# Mutations at the interface between a minibinder and a metallo-hydrolase

A surface that mixes hydrocarbon with charged groups poses a chemical problem: a binder must cover the nonpolar side chains while leaving their polar neighbours either water or a partner. The site considered here, on an MBL fold metallo-hydrolase from Syntrophomonadaceae, sets leucines and valines among lysines, glutamines and acidic residues.

Target sequence: MVIRKSGHIKSKLYYLLRPEFPIFLLDRPQPVVFDAGLSCAGKLYVQAIKAVLGDRQPSILFLTHSHWDHCGSVSTLKKAFPDMKVAASAMVAEVVKRPNALALIRKLNEEAAAQMRAVVPGVDILLVNEPFSPFEVDVELKDQQEFDLGDGTTVLVLATPGHTQDHHSFYLPQEKILIAGEAAGVYYGPNTISPEFVSDYDAYLSSLERLARLPVEVYCQGHYACLVGEEEISDYFRRSFRETVRFKERVFELLDEEQGSIERVVKRVKAEQFDGNKELQQPEATYLLNLQARVANLAAKKKKQQSA

Starting minibinder, of 75 residues: MTLIERLASLSPEELLEFLNEKGFEGITLDDVKIVKADPEYARAAKAKSVEEFLLIVMVLYLEYSDDEAFFRLFI

Predicted complex (target, then binder):
């Protein structure tokens, strides 16, 4: 089953606000949140959490990685829920303090807010207008670390690099729930699975293989959809792996044909996979930014293989 | 009755007019009726400000609505 709408998913897991930039809430006696979305939407995320929890507050916020659309509302959530602990890798805390990364996070959140204002003139009262602020990590995450939520529910932390170097996934063994961020790609539709490596193809593929070994009944990716059903999810992991390898093979062919020109390869991949594809919901500018990074990563890998 | 309690008790037609005045266009009367029927709408009467009232109402709308234009087009 494919879930494309916010609300209750299964086992007190909630898909909050909007599938485009969601956060996840696990409503247990010690409630936990996974990811923090956009900084400009922070007030909306707070109200979405309160709609489920009432007067209760989340105990822990887990972050998958340091990208602007996954850590954006940490400061707003901390202000609204002052006893909540921020749990992330040590690298997430370091990255968000780097001047260039901070400037990019702020720029992307300001662009998102400007686009919303252009579509909905009244939206300003709903938005956080303060720029993104770096945050402290209260609990440093490590691979295979476990968190007992006090009711027999366990969160297992898995280091899953490749999309980013700091990427972690969260697995609940008792419920067979996987919060994967971008570590296993993005399902857009029956004919479209996007590989989501950016920094390291080999690490991403290794992380994907690791996640594919888990028994999973609920798969939550970073955007657009969640999958429910162990057989369907097992099939998704096989397809995601196959599409990742096929993407590399196609880019290698195009690099040979375009004599190593990353720009020309990006244009051809866009024409083949993005243009006219009604399933692929990612905005063109974001798609191209990530595609350029993926092609550059593969170009470097191809050169290294040829030199060895 | 407080201002917030008056806003929460507006008819569907009056609430739609209020939302339109705030610049939230494209919402239908049927959308407002569904939002007001949601059990969580009761939280709107307890909002501490007009801003919080709007946040509560708009979260219910955004989570209910099939119209993705608000977030889908951007980024």
């Amino acid at each position: 089953m494919v879930i494309r709408k916010s609300g209750h998913i299964k086992s007190k897991l909630y898909y909050l606000l909007r599938p485009e930039f969601p956060i996840f809430l696990l409503d247990r006696p010690q409630p936990v949140v996974f990811d923090a979305g956009l900084s400009c939407a922070g007030k909306l995320y707070v109200q979405a959490i309160k709609a489920v929890l009432g007067d209760r507050q989340p105990s822990i916020l887990f972050l998958t990685h340091s990208h602007w659309d996954h850590c954006g509302s940490v400061s707003t959530l901390k202000k609204a829920f002052p006893d909540m602990k921020v749990a992330a890798s040590a690298m997430v805390a370091e990255v968000v303090k780097r001047p260039n990364a901070l400037a990019l996070i702020r720029k992307l959140n300001e662009e998102a807010a400007a686009q919303m204002r252009a579509v909905v003139p009244g939206v300003d009262i709903l938005l956080v207008n303060e720029p993104f602020s770096p945050f402290e990590v209260d609990v440093e995450l490590k691979d295979q670390q476990e968190f007992d939520l006090g009711d027999g529910t366990t969160v297992l932390v898995l280091a899953t690099p490749g999309h980013t170097q700091d990427h972690h996934s969260f697995y609940l063994p008792q419920e067979k729930i996987l919060i994967a961020g971008e570590a296993a790609g993005v399902y857009y539709g029956p004919n479209t699975i996007s590989p989501e490596f950016v920094s390291d193809y080999d690490a991403y593929l290794s992380s994907l293989e690791r996640l594919a070994r888990l028994p999973v009944e609920v798969y939550c990716q970073g955007h657009y959809a969640c999958l429910v059903g162990e057989e369907e999810i097992s099939d998704y992991f096989r397809r995601s792996f196959r599409e990742t390898v096929r993407f590399k093979e196609r880019v290698f062919e195009l690099l040979d044909e375009e004599q190593g020109s990353i720009e020309r390869v990006v244009k051809r991949v866009k024409a083949e996979q993005f243009d006219g594809n009604k399933e692929l919901q990612q905005p063109e500018a974001t798609y191209l930014l990530n595609l350029q990074a993926r092609v550059a990563n593969l170009a470097a890998k191809k050169k290294k293989q040829q030199s060895a | 009755m407080t201002l917030i309690e008056r806003l929460a008790s507006l008819s569907p037609e009056e609430l739609l007019e209020f939302l339109n005045e705030k610049g939230f266009e494209g919402i239908t009367l049927d959308d407002v009726k569904i939002v007001k029927a949601d059990p969580e709408y009761a939280r709107a009467a307890k909002a501490k400000s007009v801003e919080e009232f709007l946040l509560i109402v708009m979260v219910l709308y955004l989570e209910y609505s099939d119209d993705e234009a608000f977030f889908r087009l951007f980024i």

All structures and binding effects described here come from computation, and none has been measured. Each candidate is compared with the parent sequence, the best design up to that point. Mutations are always in the binder, and target residues are identified as such.

## Leu3→Glu and Glu40→Asn

Leu3, in helix 1, has no lasting contact with the target, while Glu40, in helix 4, grazes target Ala51. The pair of mutations is predicted to boost binding, and both enter the parent sequence. Asn40 rests against target Ala51, and Glu3 stays out of the interface. A shorter, neutral side chain may suit the alanine's methyl group, although neither mutation is tested alone.

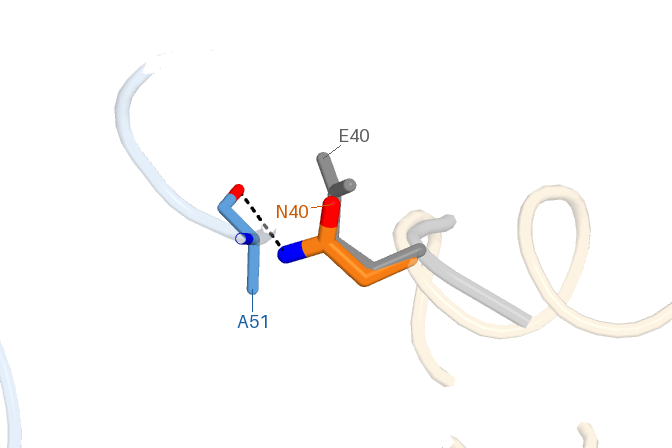
Glu40→Asn beside target Ala51, with the old side chain in gray, the new one in orange and the target in blue. Throughout, dashed lines are the polar contacts of just the one model drawn; only those that persist from model to model count as bonds in the text.

## Leu73→Met and Phe74→His

In the binder's C-terminal loop, Leu73 lies against target Phe21 and Ala112, and Phe74 skims target Trp68, Gln115, Pro283, Ala285 and Thr286. Predicted binding is essentially unchanged, so the parent sequence stands. Met73 adds target Met116 and His74 settles on target Pro283, but binder Phe71 loses target Leu38. These shifts may offset one another.

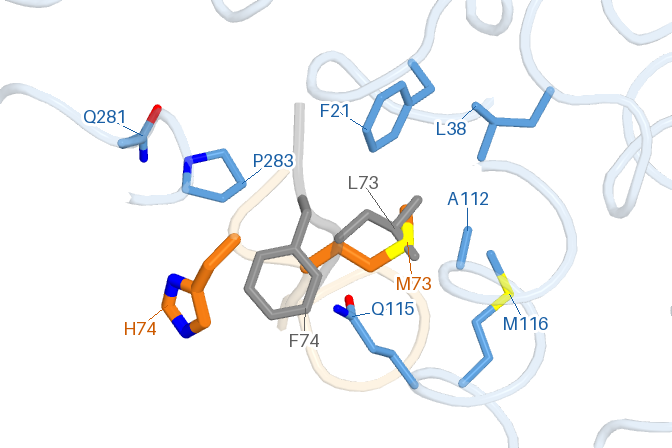
Leu73→Met and Phe74→His among target residues including Phe21, Ala112, Met116 and Pro283.

## Leu73→Phe and Phe74→Leu

This candidate swaps the leucine on target Phe21 and Ala112 with its loosely engaged aromatic neighbour. The exchange leaves modelled binding much as it was and is not retained. Leu74 now meets target Phe21, Ala112 and Gln115, while Phe73 meets target Gln115 and Val119. The loop seems able to cover this patch from either position.

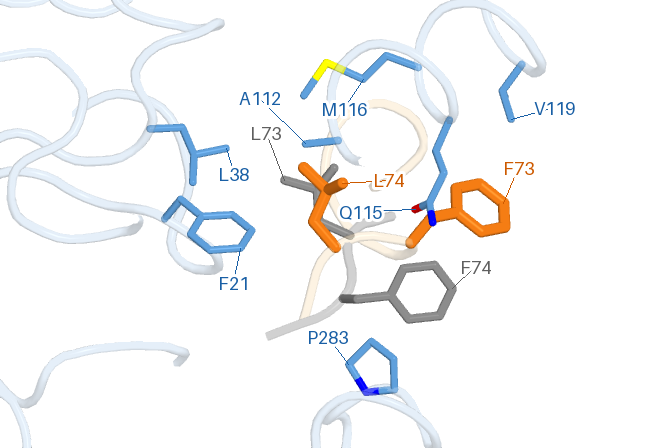
Leu73→Phe and Phe74→Leu with target residues including Phe21, Ala112, Gln115 and Val119.

## Glu51→Leu and Tyr64→Phe

In helix 5, Glu51 forms a salt bridge with target Lys43 and leans on target Ile125, while Tyr64 makes a backbone hydrogen bond to target Lys5. Little change in binding is predicted, and the parent sequence is kept. Leu51 only brushes target Ile125 and Leu126, and Phe64 has no persistent partner. The salt bridge appears dispensable here, perhaps compensated by a new backbone hydrogen bond between binder Glu25 and target Pro121.

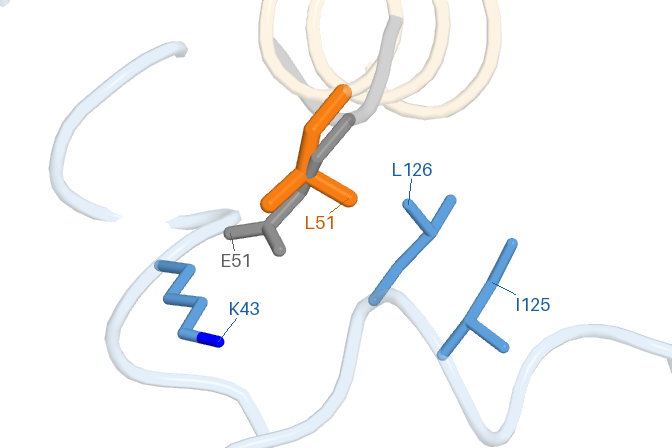
Glu51→Leu near target Lys43, Ile125 and Leu126.

## Asn40→Leu and Leu55→Gly

Asn40 touches target Ala51, and Leu55, in helix 5, nestles among target Lys43, Leu44, Gln47 and Leu126. These mutations are predicted to diminish binding greatly and are discarded. Gly55 retains only faint contact with target Gln47 and Leu126, as Leu40 does with target Ala51 and Val52. Glycine probably leaves a cavity and loosens the helix, though Leu40 may share the cost.

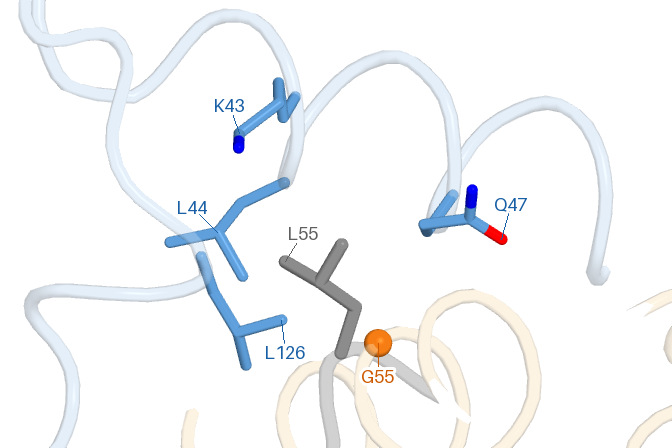
Leu55→Gly amid target Lys43, Leu44, Gln47 and Leu126.

## Glu25→Thr and Phe74→Ser

Both positions lie in loops: Glu25 has no regular target partner, and Phe74 makes glancing contacts around target Trp68, Gln115 and Pro283. Together the mutations are predicted to boost binding, and the candidate becomes the parent sequence. Thr25 just reaches target Pro121, and Ser74 just reaches target Pro283. Such sparse contacts do not explain the gain, although removing a poorly buried ring could help.

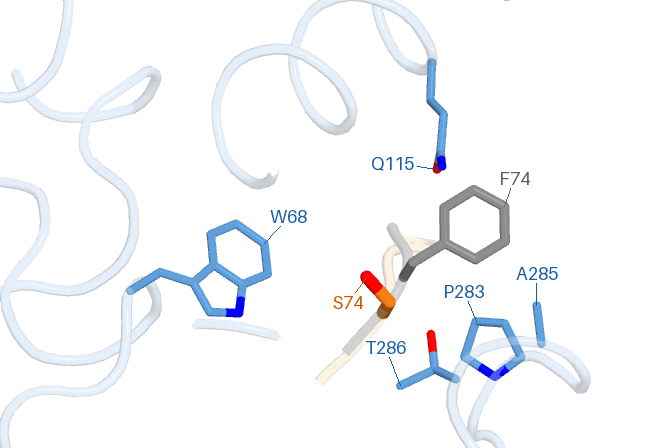
Phe74→Ser with target Trp68, Gln115, Pro283, Ala285 and Thr286.

## Glu63→Ser and Phe70→Ile

Glu63, late in helix 5, contacts target Ser6 and Leu17 and hydrogen-bonds to the latter's backbone. Phe70, in helix 6, covers target Val120 and Val123. The candidate is set aside because it is predicted to diminish binding. Ser63 lacks the hydrogen bond, and Ile70 keeps only target Val120. Lost reach at either position could be responsible.

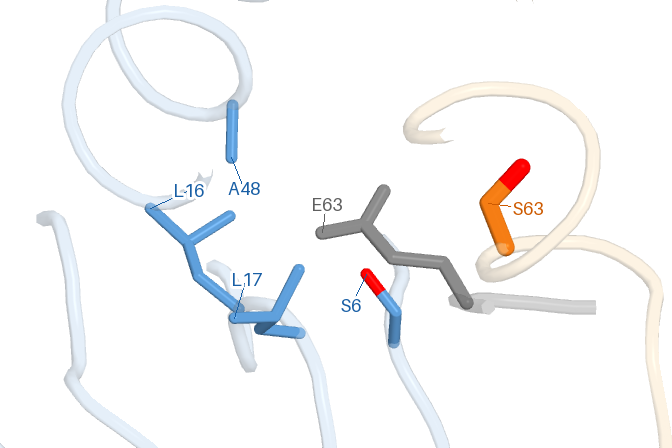
Glu63→Ser near target Ser6, Leu16, Leu17 and Ala48.

## Glu63→Thr and Ser74→Gly

Glu63, bonded to the backbone of target Leu17, now changes alongside Ser74, which lies at the fringe of target Pro283. This combination is also predicted to diminish binding, leaving the parent sequence in place. Thr63 keeps target Ser6 but loses Leu17. New backbone hydrogen bonds, from Gly74 to target Thr286 and from binder Ile75 to target Tyr224, apparently fail to compensate. Threonine's modest helix propensity and glycine's flexibility are both possible costs.

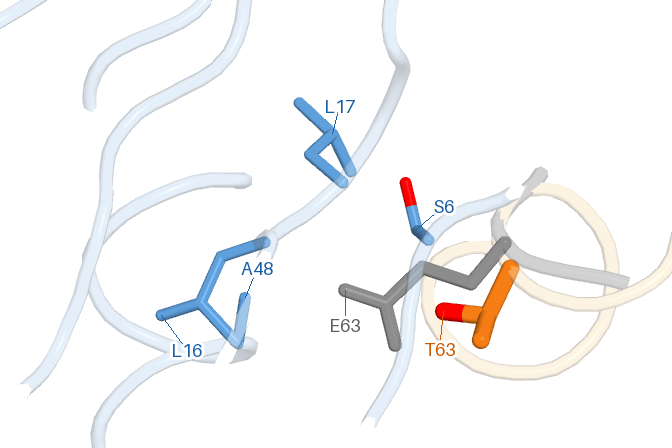
Glu63→Thr near target Ser6, Leu16, Leu17 and Ala48.

## Glu63→Ser and Phe71→Lys

Glu63 again starts against target Ser6 and Leu17. Phe71, in helix 6, is surrounded by target Leu17, Arg18, Glu20, Phe21, Leu38, Ala41 and Met116. Replacing the two is predicted to boost binding, and both mutations pass into the parent sequence.

Ser63 keeps only slight contact, and Lys71 lightly meets target Glu20, Gln281 and Pro283. Elsewhere, binder Met58 gains target Leu44 and Val120, and binder Leu54 moves from target Ile125 to Leu126. The benefit may come from this reseating of helix 5, or from a positive charge near target Glu20. Ser63 also occurs in a rejected candidate, so the accompanying mutation seems to matter, but neither change is isolated.

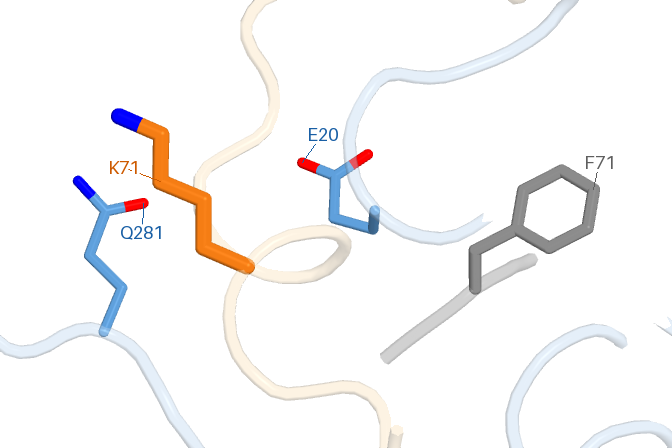
Phe71→Lys with target Glu20 and Gln281, the old binder superimposed on the new pose.

## Glu51→Tyr and Leu73→Glu

Glu51 pairs with target Lys43, and Leu73 sits on target Phe21 and Gln115. The mutations are predicted to diminish binding, and neither is kept. Tyr51 trades the salt bridge for contact with target Lys43 and Leu126 and a hydrogen bond to the backbone of target Ile125, while Glu73 disengages. A carboxylate probably suits the aromatic patch poorly, though the tyrosine may also contribute.

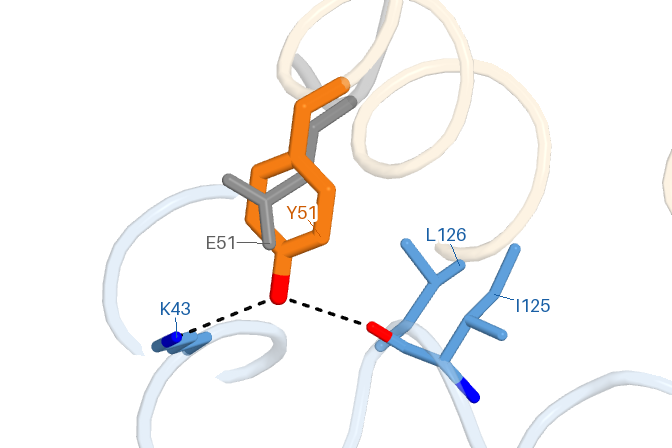
Glu51→Tyr beside target Lys43, Ile125 and Leu126.

## Asn40→Trp and Leu73→Ile

In this parent sequence Asn40 only grazes target Ala51, while Leu73 remains on target Phe21 and Gln115. The predicted effect on binding is neutral, and the candidate is not adopted. Trp40 lies on target Ala51 and hydrogen-bonds to its backbone, and Ile73 adds target Met116 and Val119. Binder Arg43, however, loses target Gln47 and Lys50, which may cancel the gains.

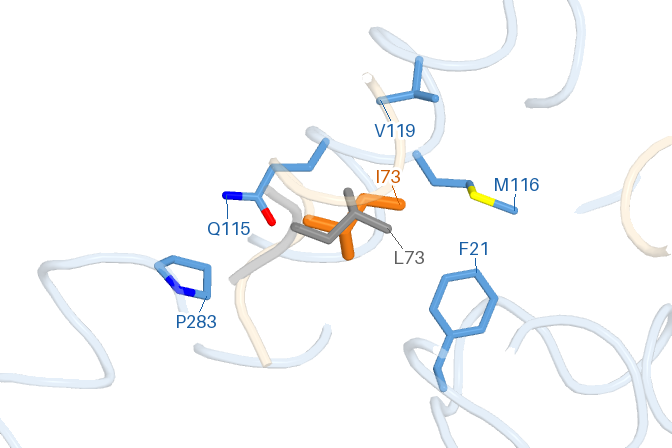
Leu73→Ile with target Phe21, Gln115, Met116, Val119 and Pro283.

## Glu51→Phe and Glu52→Leu

These adjacent helix 5 glutamates make, respectively, a salt bridge with target Lys43 and a hydrogen bond to target Gln47. Making both nonpolar is predicted to diminish binding sharply, so the parent sequence stays. The binder cannot be placed reliably, and its new contacts are unknown. Since leucine is tolerated at position 51 in an earlier candidate, the likelier causes are the loss of Glu52, the loss of both charges together, or the ring's bulk.

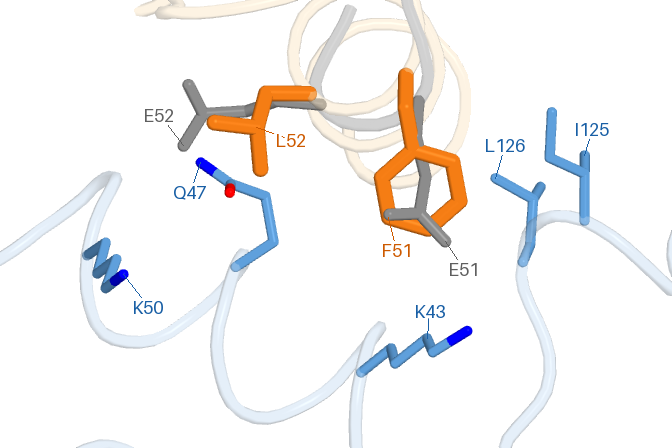
Glu51→Phe and Glu52→Leu with target Lys43, Gln47, Lys50, Ile125 and Leu126.

## Leu55→Phe and Val59→Ser

Leu55 fits between target Lys43, Leu44, Gln47 and Leu126, and Val59, one turn along, meets target Leu44, Gln47 and Ala48. The pair is predicted to diminish binding severely and is dropped. The modelled arrangement is too uncertain to yield contacts. Phenylalanine may crowd a space suited to leucine, while serine would withdraw nonpolar surface from the same helical face.

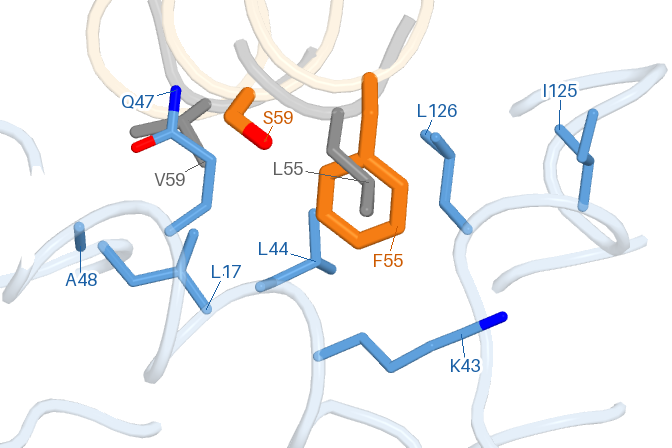
Leu55→Phe and Val59→Ser with target residues including Lys43, Leu44, Gln47, Ala48 and Leu126.

## Leu55→Glu and Lys71→Phe

Leu55 starts in the same niche, by target Leu44 and Leu126, and Lys71 sits loosely near target Glu20. This candidate is predicted to diminish binding by a wide margin and is not carried forward. Glu55 forms a salt bridge with target Lys43 and a hydrogen bond to target Gln47, but leaves both leucines, and binder Glu51 loses its own bridge. Phe71 regains target Arg18, Glu20, Leu38 and Met116. The polar bonds probably cannot replace buried hydrocarbon, although the reversion at position 71 may add to the loss.

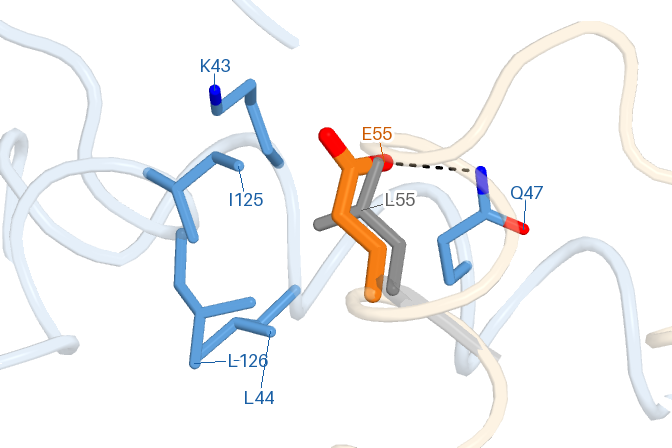
Leu55→Glu amid target Lys43, Leu44, Gln47, Ile125 and Leu126.

## Leu3→Glu, Glu25→Thr, Glu40→Asn, Glu63→Ser, Phe71→Lys and Phe74→Ser

The best design overall carries these six mutations. It is predicted to bind far better than the starting minibinder, and its interface is modelled with confidence.

Final sequence: MTEIERLASLSPEELLEFLNEKGFTGITLDDVKIVKADPNYARAAKAKSVEEFLLIVMVLYLSYSDDEAFKRLSI

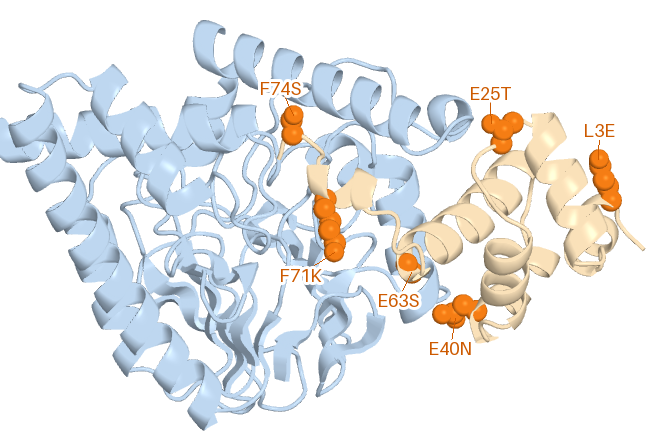
The final complex, with the target in pale blue, the binder in pale orange and side chains that differ from the start as orange spheres.

The predictions favor a nonpolar face on helix 5, where binder Leu54, Leu55, Met58, Val59 and Leu62 cover target Leu17, Leu44, Ala48 and Leu126. Leucine is preferred at position 55, since every candidate replacing it fares far worse, though always alongside another mutation. Polar partners border this face: binder Arg43 and Glu52 bond to target Gln47, Glu51 to target Lys43, and Asp66 to target Lys5. Binder Phe24 and Phe70 add aromatic cover around target Val123 and Val120, respectively.

Toward the binder's C-terminus, the predictions favor lysine at position 71 together with serine at 63, a nonpolar side chain of varied shape at 73, and serine at 74 together with threonine at 25. They argue against making both Glu51 and Glu52 hydrophobic, placing a carboxylate at 55 or 73, or otherwise disturbing Leu55 and Val59, and they give no reason to prefer a side chain merely because it touches more of the target.